# Minibinder design against a Paraclostridium PfkB family carbohydrate kinase

The binder covered two adjoining surfaces of this PfkB family carbohydrate kinase from unclassified Paraclostridium: an open strand edge and the largely hydrophobic helices flanking it. All structures and binding outcomes here were computer predictions, not measurements.

Target sequence, possibly a single domain: MVSNFIDNNKSSLVVVDPVMGDDGDLYPIFDNEMCNKIKSLVQKSDIVTPNLTEALILIGENLNNTNLNESNLVNIAKQVSNLGPSKVVITGIKIKDYIYNLSFDKNLDEAYFTSSPFNNISYSGTGDIFTSILTGMILNGHSLKNSVIKANNFISNVISYTSKFDTDRNDGVMFEMFLNELTN

Starting binder: REVIIIGPSRDGRIVALVISDDGVSVFTDDGDDDFDDLDDEFLQSALLVAAVGFPELLRFFRRRR

The two are predicted to dock like this:
């Protein structure tokens, strides 16, 4: 049904957040049928935003066989892009004390890494916020690189603000007071 | 302009969130198209996409509080 909707609306910008798993494992609720549906939707997308585990699932690899260096990560992003989407962002790449996001734009043959210190604080739903800001920026004609930079800066600001309060991390970040940063 | 944001919901459905100048709509594989019944993450996504790309839609989100 969703796949047919995409086919009937080909002038739309199609963004897939291929939520399937993390840290080398599938989430318990996902089975092969659901993963196959997600893979088929990725093939029809313009932009895909997997974490590293999800990117590896999409291309048929696993984390244990993957050396996490710049060249291999860019090659993973290119393989994901070859499935369909010209724009790929691999999120949440943890290396030592940093978290990286890798963006790849096939039309520009351009890869770009953002980084943030990993401070052992994580909030639920930050990936969805990242994808949403990225989407709006692309829709407005911004490059993938600049869109990832903007989204990363927004997330950093809302995490810094939220961390000043004693909140449940599963409730996500306080982002509503920052909406002015996204609008004119 | 129109954007389609696709992802699974927590209950295992595939959800398509459709955002344009005309508003926000929802399409699912099981035919549930009521935006009010979606996970909070889709509401957040719609709000943020509207803030960046369709700012006139922000008024509709204030009314849903």
């Amino acid at each position: 049904m969703v796949s047919n909707f995409i086919d009937n609306n080909k002038s739309s910008l199609v963004v897939v957040d291929p939520v399937m798993g993390d840290d080398g494992d599938l989430y318990p609720i996902f089975d092969n049928e659901m993963c196959n549906k997600i893979k088929s939707l990725v093939q029809k997308s313009d932009i895909v935003t997997p974490n590293l585990t999800e990117a590896l699932i999409l291309i048929g690899e696993n984390l244990n066989n993957t050396n996490l260096n710049e060249s291999n990560l860019v090659n993973i992003a290119k393989q994901v892009s070859n499935l369909g989407p010209s724009k790929v962002v691999i999120t949440g790449i943890k290396i030592k004390d940093y978290i990286y996001n890798l963006s790849f734009d096939k039309n520009l043959d351009e890869a770009y890494f953002t980084s943030s210190p990993f401070n052992n604080i994580s909030y639920s739903g930050t990936g969805d916020i990242f994808t949403s800001i990225l989407t709006g920026m692309i829709l407005n004609g911004h490059s993938l690189k600049n869109s990832v930079i903007k989204a990363n800066n927004f997330i950093s600001n809302v995490i810094s603000y939220t961390s000043k309060f004693d909140t449940d991390r599963n409730d996500g970040v306080m982002f509503e007071m920052f909406l002015n940063e996204l609008t004119n | 302009r129109e954007v389609i944001i696709i992802g699974p919901s927590r209950d295992g459905r595939i959800v398509a969130l459709v955002i344009s100048d005309d508003g926000v709509s929802v399409f699912t594989d099981d035919g549930d198209d009521d935006f009010d019944d979606l996970d909070d993450e889709f509401l957040q996504s719609a709000l943020l996409v509207a803030a960046v790309g369709f700012p006139e839609l922000l008024r509709f989100f204030r009314r849903r509080r």

The binder's first strand paired with the backbone of target L13, V15 and D17. Its sheet covered target V2 and F5, while its first helix lay along target D128 to N140 and F175 to L182. Each variant was built on the current lead, initially this starting binder.

## Variant 1

Binder D11→R, F27→L, E41→S and L47→E were combined. D11 had no steady partner, F27 touched target F5, E41 sat near the like-charged target D128, and L47 covered target F175 and L179.

With these applied, binding was predicted to be reduced. L27 added target V2 and S41 hydrogen-bonded to target D128, but E47 lost target F175. Placing a charge on that hydrophobic patch may have outweighed the gains.

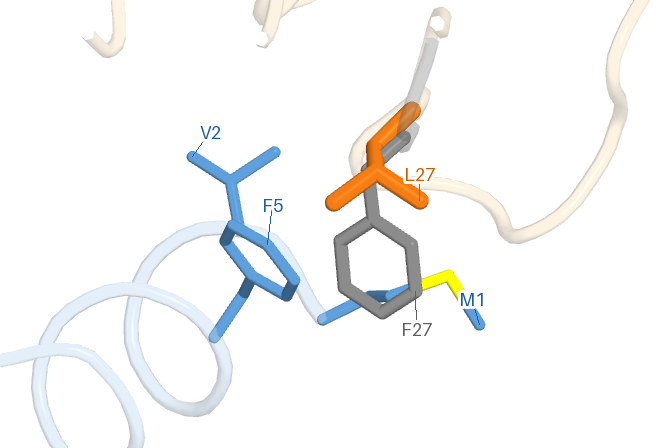
Binder F27→L, with the old side chain gray, the new one orange, and target M1, V2 and F5 blue. Each close-up shows one of several predicted models, with close polar atoms joined by dashes; only those that persist from model to model count as bonds in the text.

## Variant 2

P8→K replaced a proline resting against target V19 and F30, and A51→V enlarged a residue touching target L182.

This variant showed greatly reduced predicted binding. K8 kept the proline's partners and V51 added target L179, so contacts explained little. Lysine's charge may have suited its nonpolar surroundings poorly.

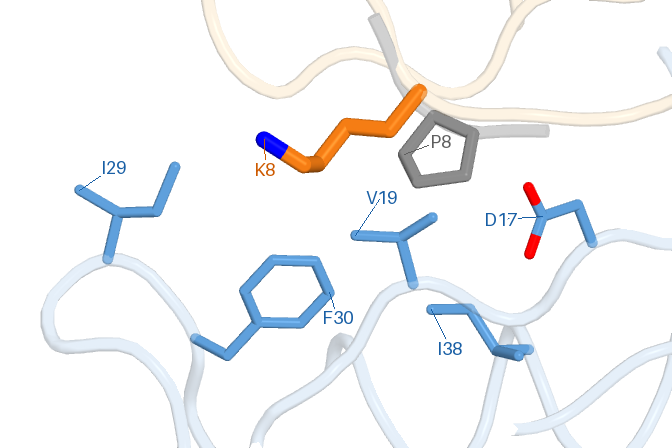
Binder P8→K near target V19, F30 and I38.

## Variant 3

G7→N and R13→I changed residues that only grazed target D17 and M34, respectively.

Following these substitutions, the modelled complex showed impaired binding. N7 settled against target D17, while I13 had no steady partner. These contacts offered no clear cause.

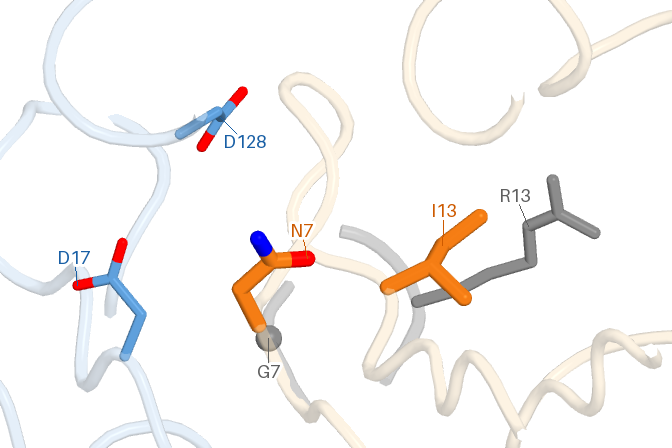
Binder G7→N and R13→I, with target D17 and D128.

## Variant 4

E2→D shortened a side chain hydrogen-bonded to target S12. I6→M altered a binder residue nestled among target V2, I6 and V16.

In predicted binding, the pair was a step backward from the current lead. M6 added target L41, but D2 lost target S12 and binder R1 lost its hydrogen bond to target N140. Aspartate was probably too short to preserve this polar network.

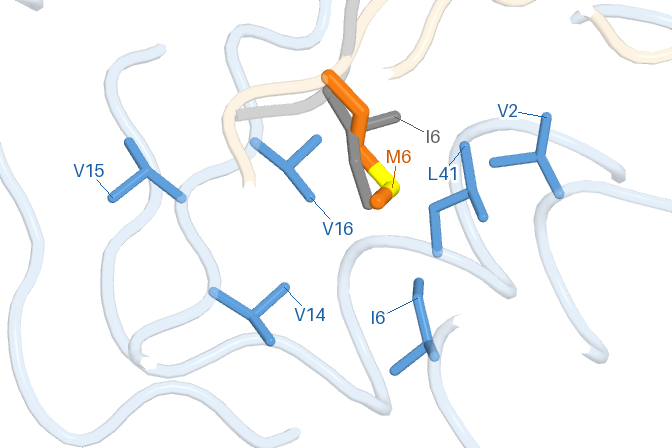
Binder I6→M among target V2, I6, V16 and L41.

## Variant 5

I4→F and D29→Y introduced aromatic rings. I4 had touched target F5 and S12, and D29 had hydrogen-bonded to the backbone of target V2.

With both applied, expected binding fell sharply. F4 added target V14, while Y29 traded the hydrogen bond for contact with target K37 and L41. Binder R1, E2 and I6 also lost interactions, suggesting that the added bulk disturbed the first strand's fit.

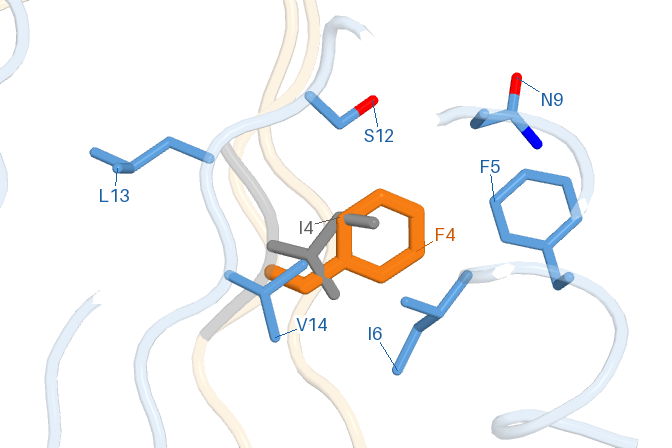
Binder I4→F beside target F5, S12 and V14.

## Variant 6

E2→Y replaced the hydrogen-bonding partner of target S12, and binder I6→L reshaped the side chain facing target V2, I6 and V16.

The variant showed much weaker computed binding. L6 kept the same neighbours, but the hydrogen bonds to target S12 and N140 disappeared again. Their loss plausibly contributed, as might leucine's lower preference for strands.

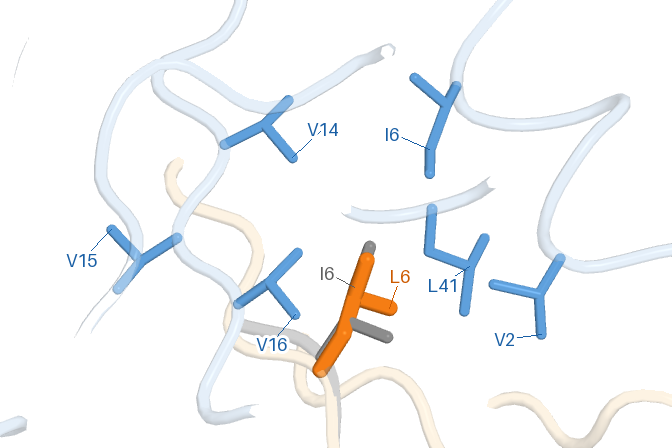
Binder I6→L among target V2, I6 and V16.

## Variant 7

I5→R changed a residue touching target T135, and L48→I changed one lying against target I129, S132 and F175.

Following both substitutions, predicted binding was essentially unchanged, and neither was kept. R5 formed salt bridges with target D17 and D128, and I48 added target I133. The cost of partly burying arginine may have offset these gains.

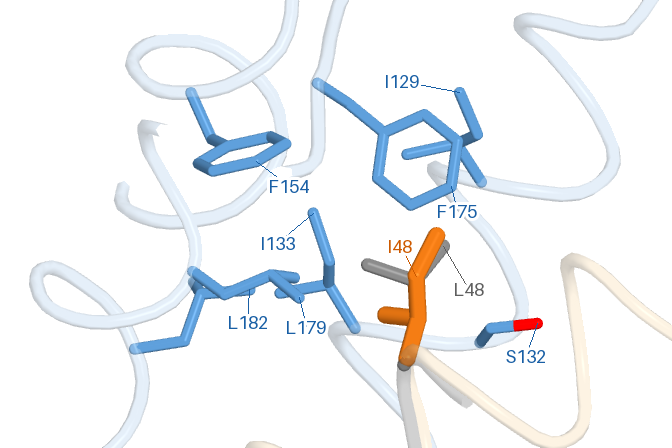
Binder L48→I against target I129, S132, I133 and F175.

## Variant 8

F27→L was paired with Q44→R. The original residues touched target F5 and F175, respectively.

For predicted binding, this was an improvement, and it became the current lead. L27 reached target M1, V2 and F5. R44 formed a salt bridge with target D128 and lay against target I129 and F175, while binder E41 no longer held its charge close to that aspartate. Arginine likely suited this acidic site with its hydrophobic rim, although neither substitution was tested alone.

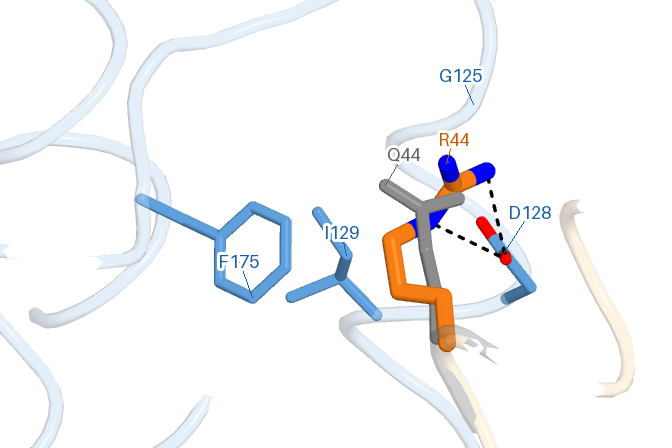
Binder Q44→R beside target D128, I129 and F175.

## Variant 9

G12→I added a side chain where glycine skimmed target M34. R44→V replaced the arginine bridging to target D128.

With these applied, modelled binding was greatly reduced. I12 met target I29, F30 and M34, but V44 retained only target F175. The lost salt bridge and renewed repulsion between binder E41 and target D128 were plausible causes, as was strain from replacing glycine.

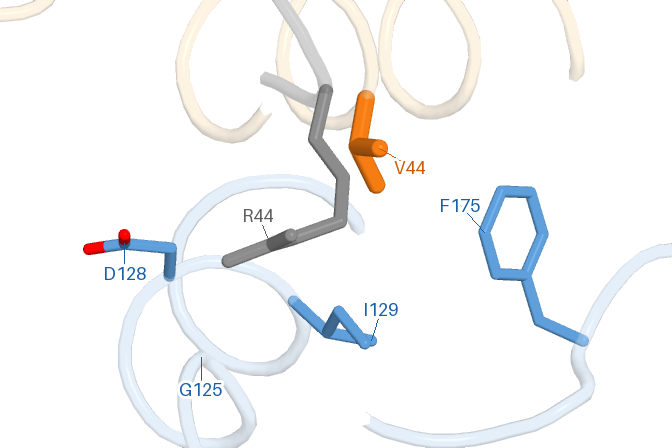
Binder R44→V near target D128, I129 and F175.

## Variant 10

R1→Y replaced a residue hydrogen-bonded to target L139 and N140. S45→G removed a side chain hydrogen-bonded to target S132.

This variant showed far poorer predicted binding. Y1 merely brushed target S11, and binder V3 lost target L13 and T135. G45 still bonded to target S132 through its backbone. The binder's N-terminus may have lost its anchor, and glycine may have loosened the helix.

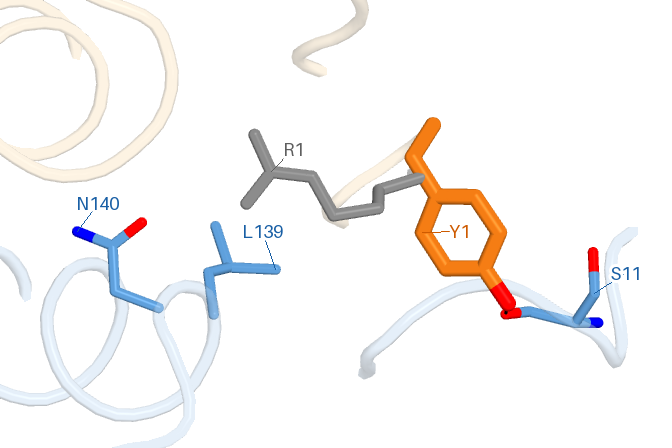
Binder R1→Y with target S11, L139 and N140.

## Variant 11

I5→L altered a contact with target T135, and A51→S changed a residue lightly touching target L182 and T183.

After these substitutions, the complex showed about the same computed binding, so the current lead stayed. L5 shifted to target V15 and S51 remained peripheral, suggesting some tolerance at both positions.

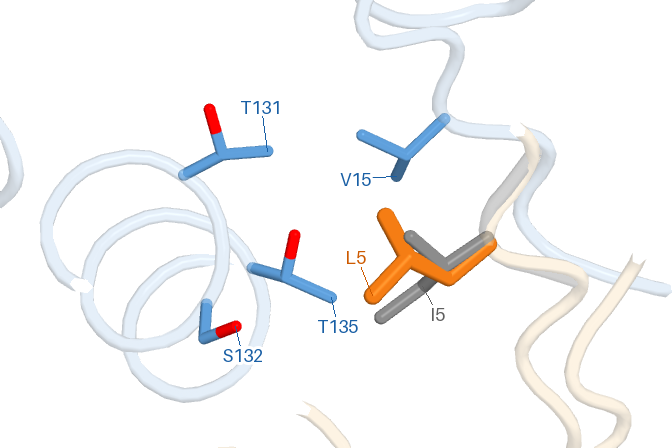
Binder I5→L near target V15 and T135.

## Variant 12

E2→Q, V26→A, T28→D and R44→M came together. E2 had bonded to target S12 and R44 to target D128. T28 grazed target M1 and V2, and V26 had no steady partner.

In predicted binding, the set fell behind the current lead. Q2 gained a hydrogen bond to target N9. M44 kept target I129 and F175 but could not form the salt bridge, again suggesting that charge mattered there.

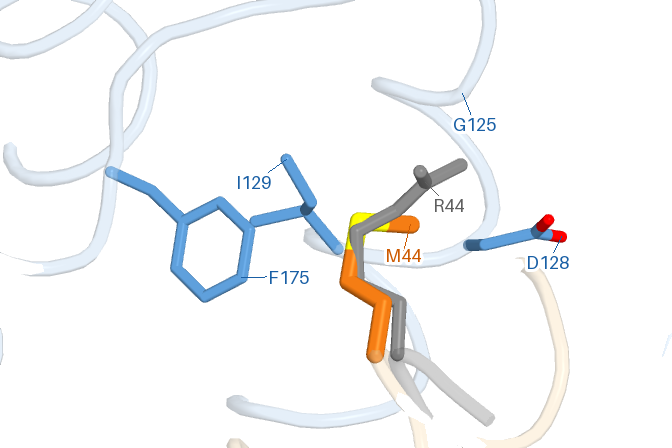
Binder R44→M beside target G125, D128, I129 and F175.

## Variant 13

E2→Q returned alongside S45→M, replacing the hydrogen-bonding partners of target S12 and S132, respectively.

With both applied, predicted binding was enhanced, and this became the current lead. Q2 bonded to both target N9 and S12, while M45 exchanged serine's hydrogen bond for contact with target D128. Glutamine's ability to donate and accept hydrogen bonds may have helped, as may methionine's larger surface.

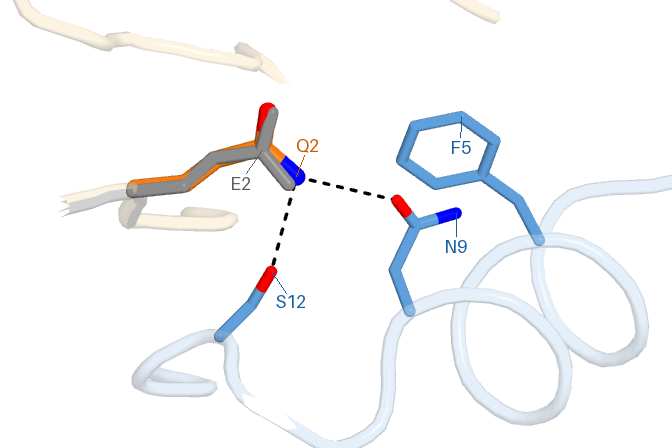
Binder E2→Q beside target F5, N9 and S12.

## Variant 14

I5→V and I6→V trimmed binder residues touching target T135 and the target V2, I6 and V16 cluster, respectively. G7→R added a side chain near target D17, and G53→A added one near target G136 and N140.

The variant showed improved computed binding and became the current lead. R7 lay against target D17 and V19 and formed a salt bridge with target D128. A53 met target G136 and L139, while both valines made less contact. Filling the space beside the glycines probably helped, though individual contributions were unresolved.

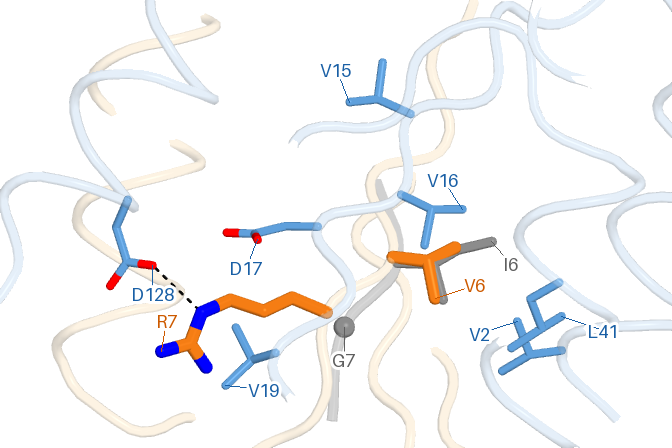
Binder I6→V and G7→R with target V2, V16, D17, V19 and D128.

## Variant 15

E41→S removed a negative charge near target D128, and R63→E reversed a charge outside the interface.

Following these changes, predicted binding held roughly steady, and neither was adopted. S41 touched target D128, but binder R7 lost its salt bridge there. Reduced repulsion and reduced attraction may have cancelled.

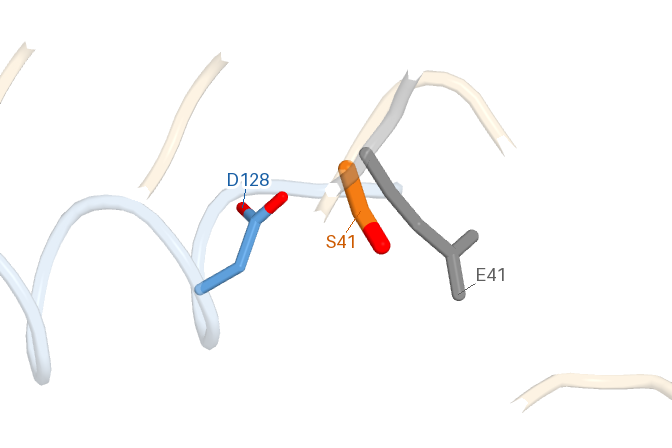
Binder E41→S beside target D128.

## Variant 16

L47→A and F54→G cut back side chains covering target F175 and L139, respectively.

In expected binding, this was a step down from the current lead. Neither new residue held a steady contact, and binder A53 lost target G136. Reduced hydrophobic burial was the likely reason.

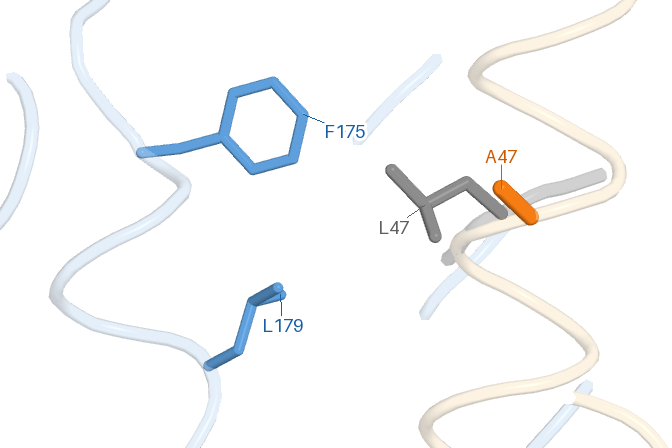
Binder L47→A near target F175 and L179.

## Variant 17

R10→S changed a loop residue skimming target I29 and S124. A51→S changed one resting on target L182.

In predicted binding, the pair was neither a clear gain nor a loss, and the current lead remained. S10 still brushed target I29 and S51 kept target L182, so little of importance appeared to change.

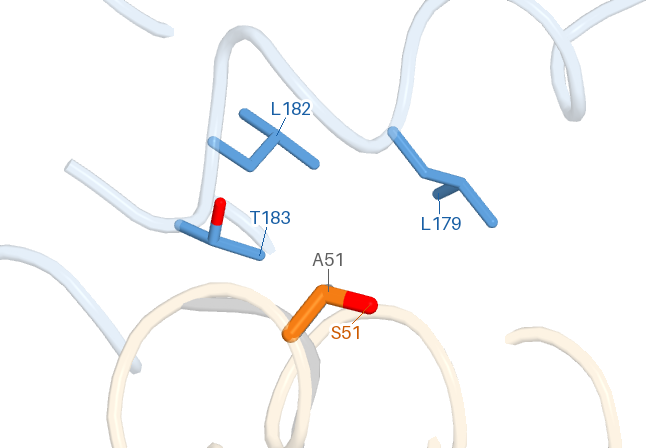
Binder A51→S near target L179, L182 and T183.

## The overall best design

Variant 14 was the best design, with a confidently modelled interface and far better predicted binding than the start. It carried E2→Q, I5→V, I6→V, G7→R, F27→L, Q44→R, S45→M and G53→A.

Final binder: RQVIVVRPSRDGRIVALVISDDGVSVLTDDGDDDFDDLDDEFLRMALLVAAVAFPELLRFFRRRR

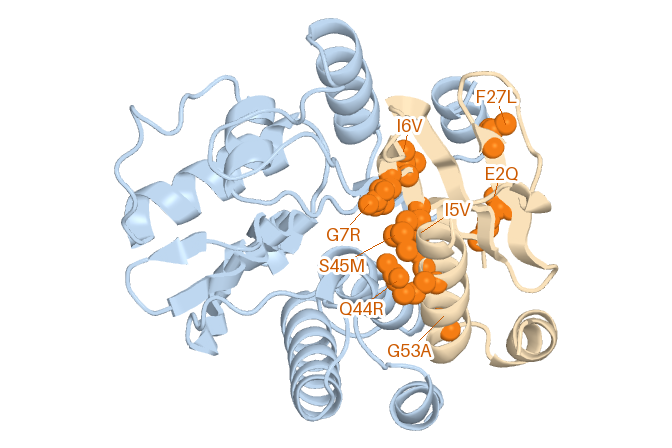
The final complex, with the target pale blue, the binder pale orange, and side chains differing from the start as orange spheres.

## What the predictions favored

Because substitutions were always combined, preferences at single positions remained inferences. The predictions favored a strand paired with target L13 to D17, carrying β-branched residues at binder positions 3, 4 and 6 and proline at 8. Long polar side chains secured its beginning, with R1 bonding to target L139 and N140, and Q2 to target N9 and S12.

Around target D128, they favored arginine at binder positions 44 and 7, alongside M45. The evidence was strongest for R44, since both variants replacing it fared worse. Extra salt bridges from position 5 brought no net gain.

Hydrophobic side chains carried most of the remainder: binder I14, V18 and L27 near target V2 and F5, and binder L47, L48, V49, V52, A53 and F54 across the helical face. Binder positions 5, 10 and 51 tolerated some change. The predictions argued against charge at binder 8 or 47, aromatic rings at 1, 2, 4 or 29, and stripping the side chains covering target F175 and L139.